The target is lysophospholipase L1 from Eubacterium: MKKILFFGDSNTYGFDPAGPIGGRYPEAQRWTNILMRSLGPEWTLEADGLNGRMIPDSPYMQGMLWDSVLRHEPDVLVIMLGSNDILSSRAEEPEDILTEISGKIESLMQYLAIQKKRAGLDFQIMLCVPPKMHTGVMRFDRTSGELPAVYRESAHRFAAHFIDASSWQVELTGDGVHFSEQGHKAFAVRMAQELKNHTL

The starting binder is a nanobody (VHH): EVQLVESGGGLVQPGRSLTLSCAASGSIDILDYLGWYRQAPGKQRELVAAIALRNPNYADSVKGRFTISRDNAKNSIYLQMNSLRPEDTALYYCARYHIIDADEAYWGQGTQVTVSS

Computed backbone of the complex, before any changes:
Amino acid sequence: MKKILFFGDSNTYGFDPAGPIGGRYPEAQRWTNILMRSLGPEWTLEADGLNGRMIPDSPYMQGMLWDSVLRHEPDVLVIMLGSNDILSSRAEEPEDILTEISGKIESLMQYLAIQKKRAGLDFQIMLCVPPKMHTGVMRFDRTSGELPAVYRESAHRFAAHFIDASSWQVELTGDGVHFSEQGHKAFAVRMAQELKNHTL
Amino acid sequence: EVQLVESGGGLVQPGRSLTLSCAASGSIDILDYLGWYRQAPGKQRELVAAIALRNPNYADSVKGRFTISRDNAKNSIYLQMNSLRPEDTALYYCARYHIIDADEAYWGQGTQVTVSS
């Protein structure tokens, strides 16, 4: 039995921007639940998604991720973050935003490597770049499109598997950030393939 | 502390048009999700149209008939409602929440739209 922990933001939480205030897609429509049903009984899946979550870049925030790892005891940790880091950046140029995010990812991956060694744990890490945003704001959209290169390099450096969800053509809602209902379905299909092909 | 004030509702005949306005009392930043919701008697409140960043989003029932727009200089959004139908009768609310932190929304008091012959 393989235990997968997904650590993500509003798109892992299943936020529905077209629903009631603070609305969430029904459980059956969330990619995490669609995925769980499609993977079969040899898998278990836990989703730790939080609206507004950014890449943990402080001891406190990195510790919260580690607590989730210890609580769930996964065989595979999948991290999908970065969209909120792009949206919240005050930098004007995509290159500067990328530098900020590169630093955060590097710090997090180093933290996890240290904690794994200290705890004697051997779970697999997958670093998933979020699907490309289509906000209509050039610096956000350009940065989102260039993020795969940063994540690929970091995944390679820390012996993690890179997942390029930015190429998956996931349908987004009108805000250009959050998955639509059809986007959730498409993401689940592609993630299932990724997990089946690359889980050790 | 942002107040939202709607205006422009009224009684109109089917096939006519109305423009709703929503004025915000404070600054609106680029990450604000601004939208129009409506609630008909005995029904749940539903999204009509919303704009976040530069991309509008519409409920299927209003696509092609309604248009949302924003005027950043006036901290206002508008809903142009064309080809109105009796089923568009509802109390229309303006709402605002931050796209990153969607835990809390601010609502106006609503403006009534009644479409009747």
């Amino acid at each position: 039995m393989k235990k997968i922990l997904f650590f993500g933001d509003s798109n892992t939480y299943g936020f529905d921007p077209a629903g009631p205030i603070g609305g969430r897609y029904p459980e059956a429509q969330r990619w995490t639940n669609i995925l769980m049903r499609s993977l079969g009984p040899e898998w278990t899946l836990e989703a730790d998604g939080l609206n507004g979550r950014m890449i943990p870049d402080s001891p406190y925030m990195q510790g919260m991720l580690w607590d989730s790892v210890l609580r769930h005891e996964p065989d595979v940790l999948v991290i999908m973050l970065g969209s909120n880091d792009i949206l919240s950046s005050r930098a004007e140029e995509p290159e500067d935003i990328l530098t900020e995010i590169s630093g955060k990812i590097e710090s997090l991956m180093q933290y996890l490597a240290i904690q794994k060694k200290r705890a004697g744990l051997d779970f697999q890490i997958m670093l998933c770049v979020p699907p490309k945003m289509h906000t209509g704001v050039m610096r956000f959209d350009r940065t989102s499109g260039e993020l795969p290169a940063v994540y690929r390099e970091s995944a390679h450096r820390f012996a993690a598997h890179f997942i390029d969800a930015s190429s998956w053509q996931v349908e987004l809602t009108g805000d250009g950030v959050h998955f639509s209902e059809q986007g959730h379905k498409a993401f689940a299909v592609r993630m299932a393939q990724e997990l089946k092909n690359h889980t050790l | 502390e942002v107040q939202l004030v709607e205006s422009g509702g009224g009684l109109v005949q089917p096939g006519r048009s109305l423009t709703l306005s929503c004025a915000a009392s404070g600054s609106i930043d680029i990450l604000d999700y601004l939208g129009w919701y409506r609630q008909a008697p005995g029904k749940q409140r539903e999204l009509v149209a919303a704009i976040a960043l530069r991309n509008p989003n519409y409920a299927d029932s209003v696509k092609g008939r309604f248009t949302i727009s924003r005027d950043n200089a006036k901290n206002s959004i508008y809903l142009q409602m064309n080809s109105l139908r009796p089923e568009d009768t509802a109390l229309y609310y303006c709402a605002r929440y931050h796209i990153i932190d969607a835990d809390e929304a601010y609502w106006g008091q609503g403006t009534q739209v009644t479409v009747s012959s």

Residues are numbered sequentially along each chain, without an antibody numbering scheme. All structures and changes in binding described here are predictions, and none has been measured.

The site consists mostly of loops. The nanobody's CDR2 lies against target residues H134, T135, V137, G174 and D175, while CDR1 touches the target's P17 and its helical residue L87. CDR3 stretches from target F15 and I21 across to D175, V177, G52 and the helix bearing N84, L87 and S88. Each step mutates the incumbent, the best design so far.

## Step 1: I100Y

The CDR3 mutation I100Y is predicted to be strongly deleterious. In the starting design, binder I100 rests against target G52, N84, L87 and S88, and its backbone forms a hydrogen bond with that of G52. The tyrosine variant cannot be placed on the target with confidence. Its hydroxyl-bearing ring may be a poor fit in this setting, though no specific clash can be identified. The starting design remains the incumbent.

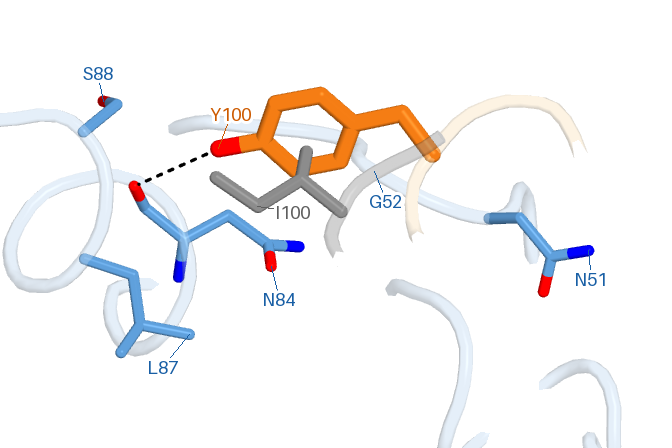
The I100Y mutation, with the old side chain in gray, the new one in orange and target residues N51, G52, N84, L87 and S88 in blue. In every panel, a dashed line is a polar contact in that particular model; the text counts only contacts that most of the models share.

## Step 2: I99Q

At the neighboring CDR3 position, I99Q is predicted to be strongly deleterious and is discarded. Binder I99 packs against target D175 and V177, whereas the mutant has no reliable binding mode. A plausible cause is the cost of stripping water from an amide at a spot previously occupied by hydrocarbon.

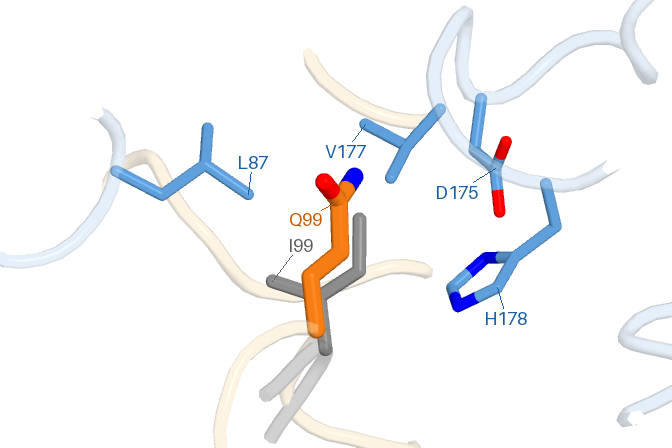
I99Q beside target residues L87, D175, V177 and H178.

## Step 3: R54E and I100F

Combining R54E in CDR2 with I100F in CDR3 is predicted to be deleterious. Binder R54 only grazes target T135 and G136, while binder I100 is well seated between the target's G52 and the nearby helix. The variant's placement is uncertain, so contacts cannot show whether the charge reversal, the new ring or their combination is responsible. The incumbent is unchanged.

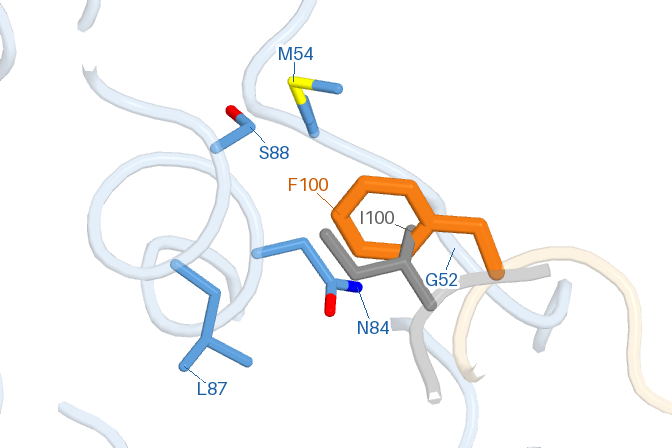
I100F among target residues G52, M54, N84, L87 and S88.

## Step 4: L31M and I100L

L31M in CDR1 and I100L in CDR3 are together predicted to be deleterious, and neither is kept. Both original side chains touch target L87. The replacements remain hydrophobic, yet no dependable model of the complex emerges. Shape or flexibility may therefore matter at one or both positions.

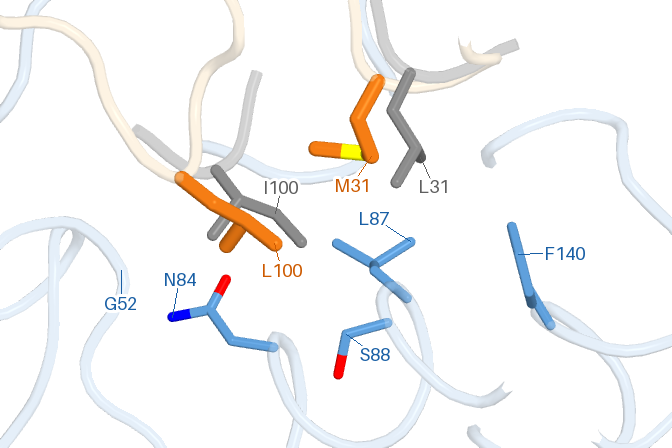
I100L and L31M with target residues G52, N84, L87, S88 and F140.

## Step 5: L53F and R54E

The CDR2 pair L53F and R54E is predicted to be beneficial, and this variant becomes the incumbent. Binder L53 touches target T135 and V137. Phenylalanine keeps these contacts and extends to target L87 and F140, while binder E54 finds no lasting partner. Elsewhere, binder Y97 gains a hydrogen bond to target D175, binder Y33 lets go of target P17, and binder N55 loses its bond to the backbone of target H134.

Fuller coverage of a largely hydrophobic patch is a likely explanation, although the ring's contribution cannot be separated from that of the charge change.

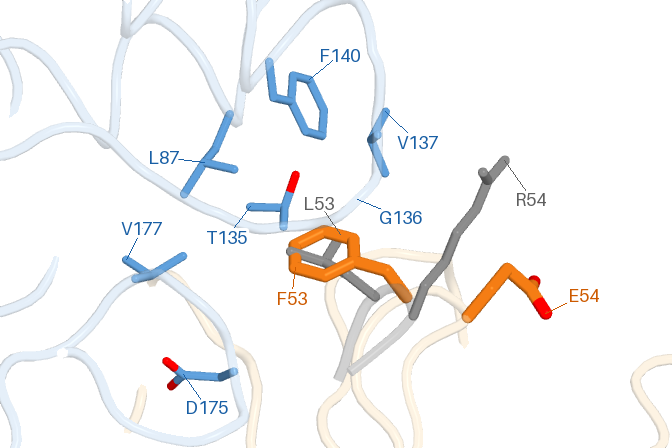
L53F and R54E with target residues L87, T135, G136, V137 and F140.

## Step 6: P56S and I100F

P56S in CDR2, made together with I100F in CDR3, is predicted to be beneficial. Both are carried forward. Binder position 56 makes no persistent target contact before or after. Binder F100 lies against target G52 and N84, giving up the isoleucine's backbone hydrogen bond and its contacts with L87 and S88.

The surrounding interface also shifts. Binder Y33 gains a hydrogen bond to target D175, binder E54 pairs backbone to backbone with target T135, and binder F53 exchanges target V137 for V177. Binder Y37 and Y97 each lose a contact with target P17.

The contacts of F100 do not explain the gain. The step 3 variant also carries E54 and F100, so their value appears to depend on binder F53, S56 or both. Removing the proline may, for example, let CDR2 settle differently.

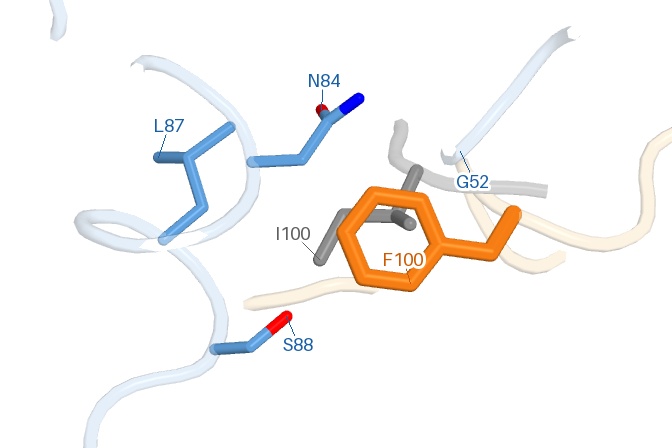
I100F beside target residues G52, N84, L87 and S88.

## Step 7: F53M and Y97V

With F53M in CDR2 and Y97V in CDR3, the predicted effect is strongly deleterious. Binder M53 retains target L87 and T135 but misses F140 and V177. Binder Y97 packs against target F15 and I21 and bonds to the backbone of P17, whereas valine merely brushes target P20. Binder N55 also loses a hydrogen bond to target D175, and binder N57 its packing against target G174. Removing both rings probably leaves two hydrophobic patches poorly covered, though the share of each is unknown. The incumbent stands.

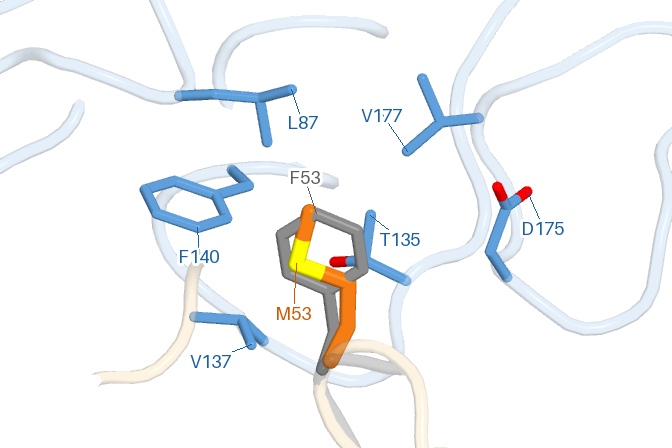
F53M with target residues L87, T135, V137, F140 and V177.

## Step 8: Y33K and A105I

Y33K in CDR1 with A105I in CDR3 is predicted to be strongly deleterious, so the pair is dropped. Binder Y33 both packs against target D175 and forms a hydrogen bond with it. Lysine could in principle form a salt bridge there, but in the model it turns to target P17 and bonds to its backbone. Binder I105 keeps the alanine's contact with target I21 and adds G22. Losing the tyrosine's hold on D175 is a plausible cause, although the extra bulk in CDR3 may contribute.

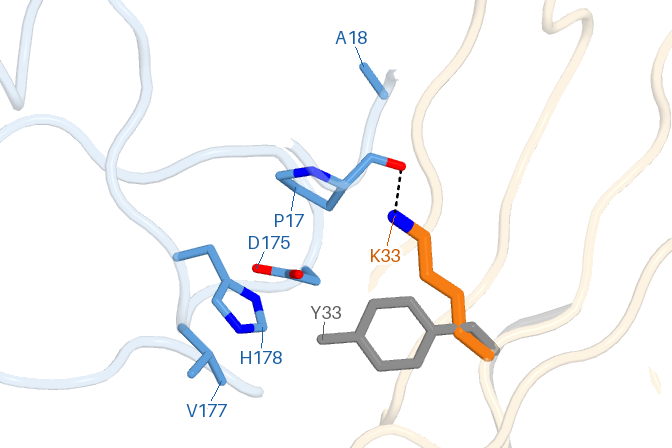
Y33K among target residues P17, A18, D175, V177 and H178.

## Step 9: A102P

The single CDR3 mutation A102P is predicted to be beneficial and joins the incumbent. Binder A102 touches only target F15, while the proline ring also reaches G22 and N51. Farther away, binder I30 gains contact with target F140, and binder E54 loses contact with target V137. Proline probably helps by filling space against the target loops. It also restricts the backbone, which may lower the entropic cost of ordering CDR3.

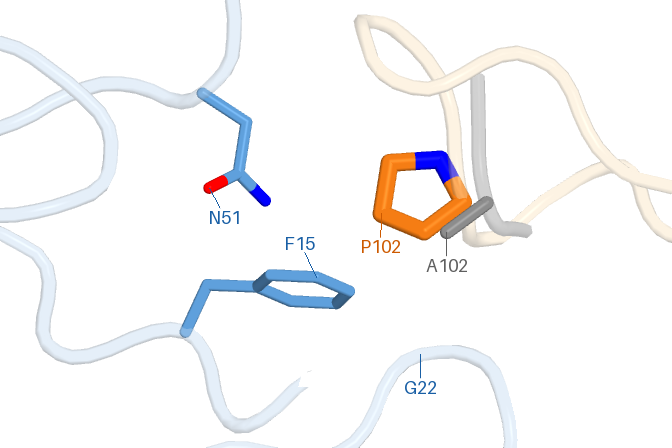
A102P with target residues F15, G22 and N51.

## Step 10: Y97Q

For Y97Q in CDR3, the predicted effect is deleterious. The binder's tyrosine rests on target F15 and I21, but glutamine only skims I21 and G22. Binder Y37 also loses target I21, and binder P102 loses target G22, although binder E54 regains target V137. This nonpolar patch seems to suit a broad ring better than a flexible amide, and Y97 stays.

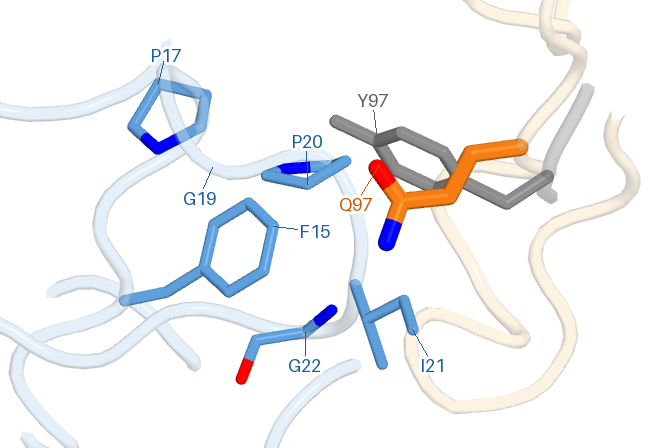
Y97Q near target residues F15, P17, P20, I21 and G22.

## Step 11: N55D

In CDR2, N55D is predicted to be strongly deleterious and is rejected. Binder N55 forms hydrogen bonds to the target backbone at H134, T135, G174 and D175. The aspartate variant yields no trustworthy arrangement of the complex. Although similar in shape, a carboxylate cannot donate hydrogen bonds as an amide does. That loss, together with negative charge near target D175, probably accounts for the result.

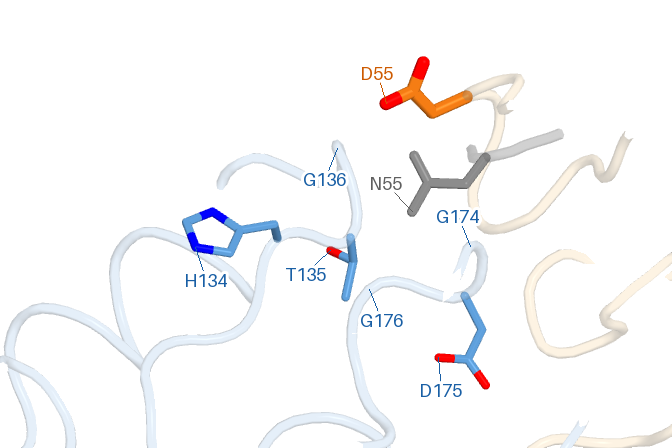
N55D with target residues H134, T135, G174 and D175.

## Step 12: I30L

The CDR1 mutation I30L is predicted to be roughly neutral. Binder I30 touches target V137 and F140, and leucine keeps only F140. The contact with V137 thus appears to contribute little from this position. With no clear gain, the incumbent keeps isoleucine.

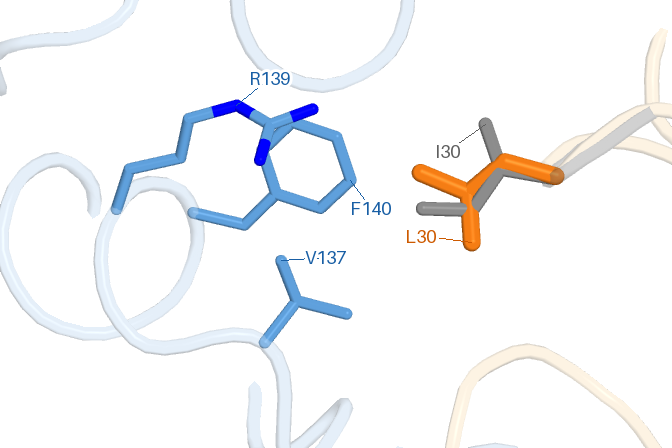
I30L beside target residues V137, R139 and F140.

## Step 13: L31I and N55H

Together, L31I in CDR1 and N55H in CDR2 are predicted to be about neutral, and they are not adopted. Binder I31 touches target L87, as leucine does. Binder H55 preserves the hydrogen bonds to the backbone of target H134 and T135, and replaces those to G174 and D175 with packing. Binder F100 also picks up target M54. Unlike aspartate, histidine can donate hydrogen bonds and is usually uncharged, which may explain why it is tolerated in this pair.

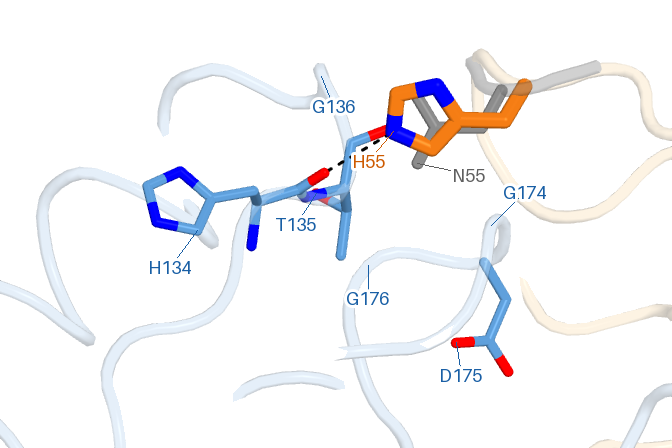
N55H among target residues H134, T135, G174 and D175.

## Step 14: E54G and S56I

Introducing E54G and S56I into CDR2 is predicted to be deleterious. Binder G54 keeps the backbone hydrogen bond to target T135 but lacks the glutamate's contact with G136. Binder position 56 still has no stable partner, and binder P102 loses target G22. These small differences explain the outcome only in part. A flexible glycine or a β-branched isoleucine could also alter the loop's preferred shape. Neither mutation is retained.

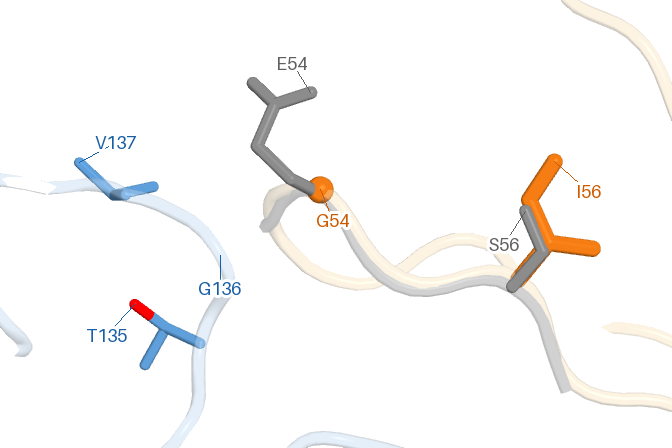
E54G and S56I with target residues T135, G136 and V137.

## Step 15: F53Y and Y97R

F53Y in CDR2 and Y97R in CDR3 are jointly predicted to be strongly deleterious, leaving the incumbent in place. Binder F53, as now modelled, touches target L87, T135, V137, F140 and V177, and tyrosine loses V137 and F140. Binder R97 keeps target F15 and bonds to the backbone of P17, but gives up I21. Binder P102 loses target G22, while binder E54 and N55 gain contacts with target V137 and D175, respectively. Both mutations bring polar groups to hydrophobic surfaces, and either or both could cause the decline.

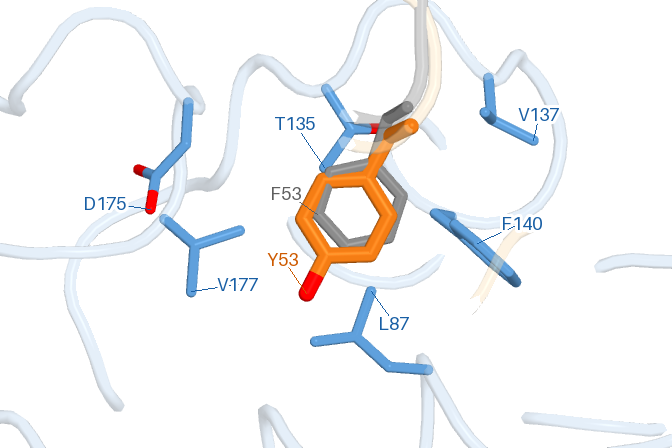
F53Y among target residues L87, T135, V137, F140 and V177.

## Step 16: N57Y

The CDR2 mutation N57Y is predicted to be beneficial and is kept. Binder N57 engages only target G174, by packing and a hydrogen bond to its backbone. Tyrosine lies against target P17, G174 and D175 and bonds to the backbone of P17 instead. Binder N55 gains packing against target D175 but loses its bond to T135. The longer side chain probably helps by bridging two target loops.

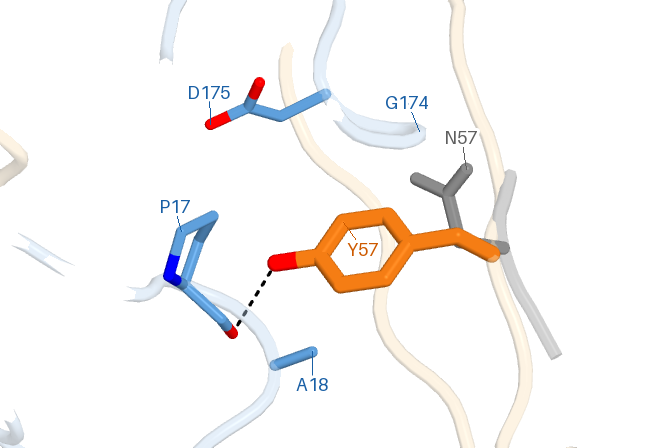
N57Y with target residues P17, A18, G174 and D175.

## The resulting design

The best design is the step 16 variant, which carries L53F, R54E, P56S, N57Y, I100F and A102P. Its interface is modelled with confidence, and it is predicted to bind far better than the starting nanobody.

Its sequence is: EVQLVESGGGLVQPGRSLTLSCAASGSIDILDYLGWYRQAPGKQRELVAAIAFENSYYADSVKGRFTISRDNAKNSIYLQMNSLRPEDTALYYCARYHIFDPDEAYWGQGTQVTVSS

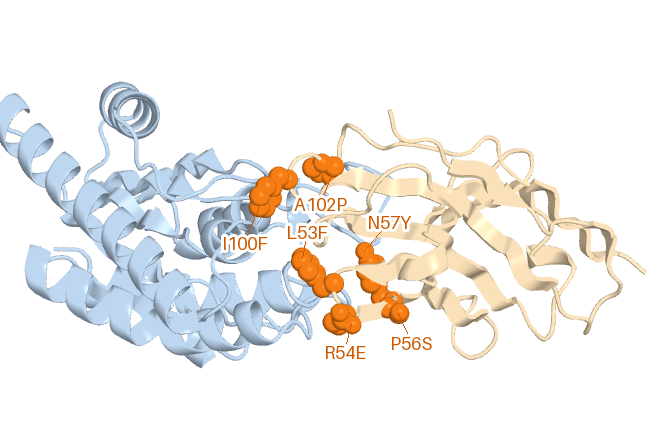
The whole final complex, with the target in pale blue, the binder in pale orange and side chains that differ from the start as orange spheres.

## What the target asks of a binder

The predictions favor aromatic rings on two hydrophobic patches: binder F53 against target L87, V137, F140 and V177, and binder Y97 against target F15 and I21. They also favor tyrosine where it can both pack and form a hydrogen bond, with binder Y33 at target D175 and binder Y57 reaching to target P17. Binder position 55 appears to need an uncharged hydrogen-bond donor facing the target backbone, such as asparagine or histidine.

In the binder's CDR3, the models prefer isoleucine to glutamine at 99 and proline to alanine at 102. Position 100 depends on context, with phenylalanine favored only alongside the remodelled CDR2. Binder positions 30 and 31 seem to tolerate exchanges between leucine and isoleucine.

The predictions argue against aspartate at binder position 55, glutamine at 97 or 99 and, at least in the starting design, tyrosine at 100. Less certainly, because the evidence comes from paired mutations, they disfavor methionine or tyrosine at 53, valine or arginine at 97, lysine at 33, and glycine at 54 combined with isoleucine at 56.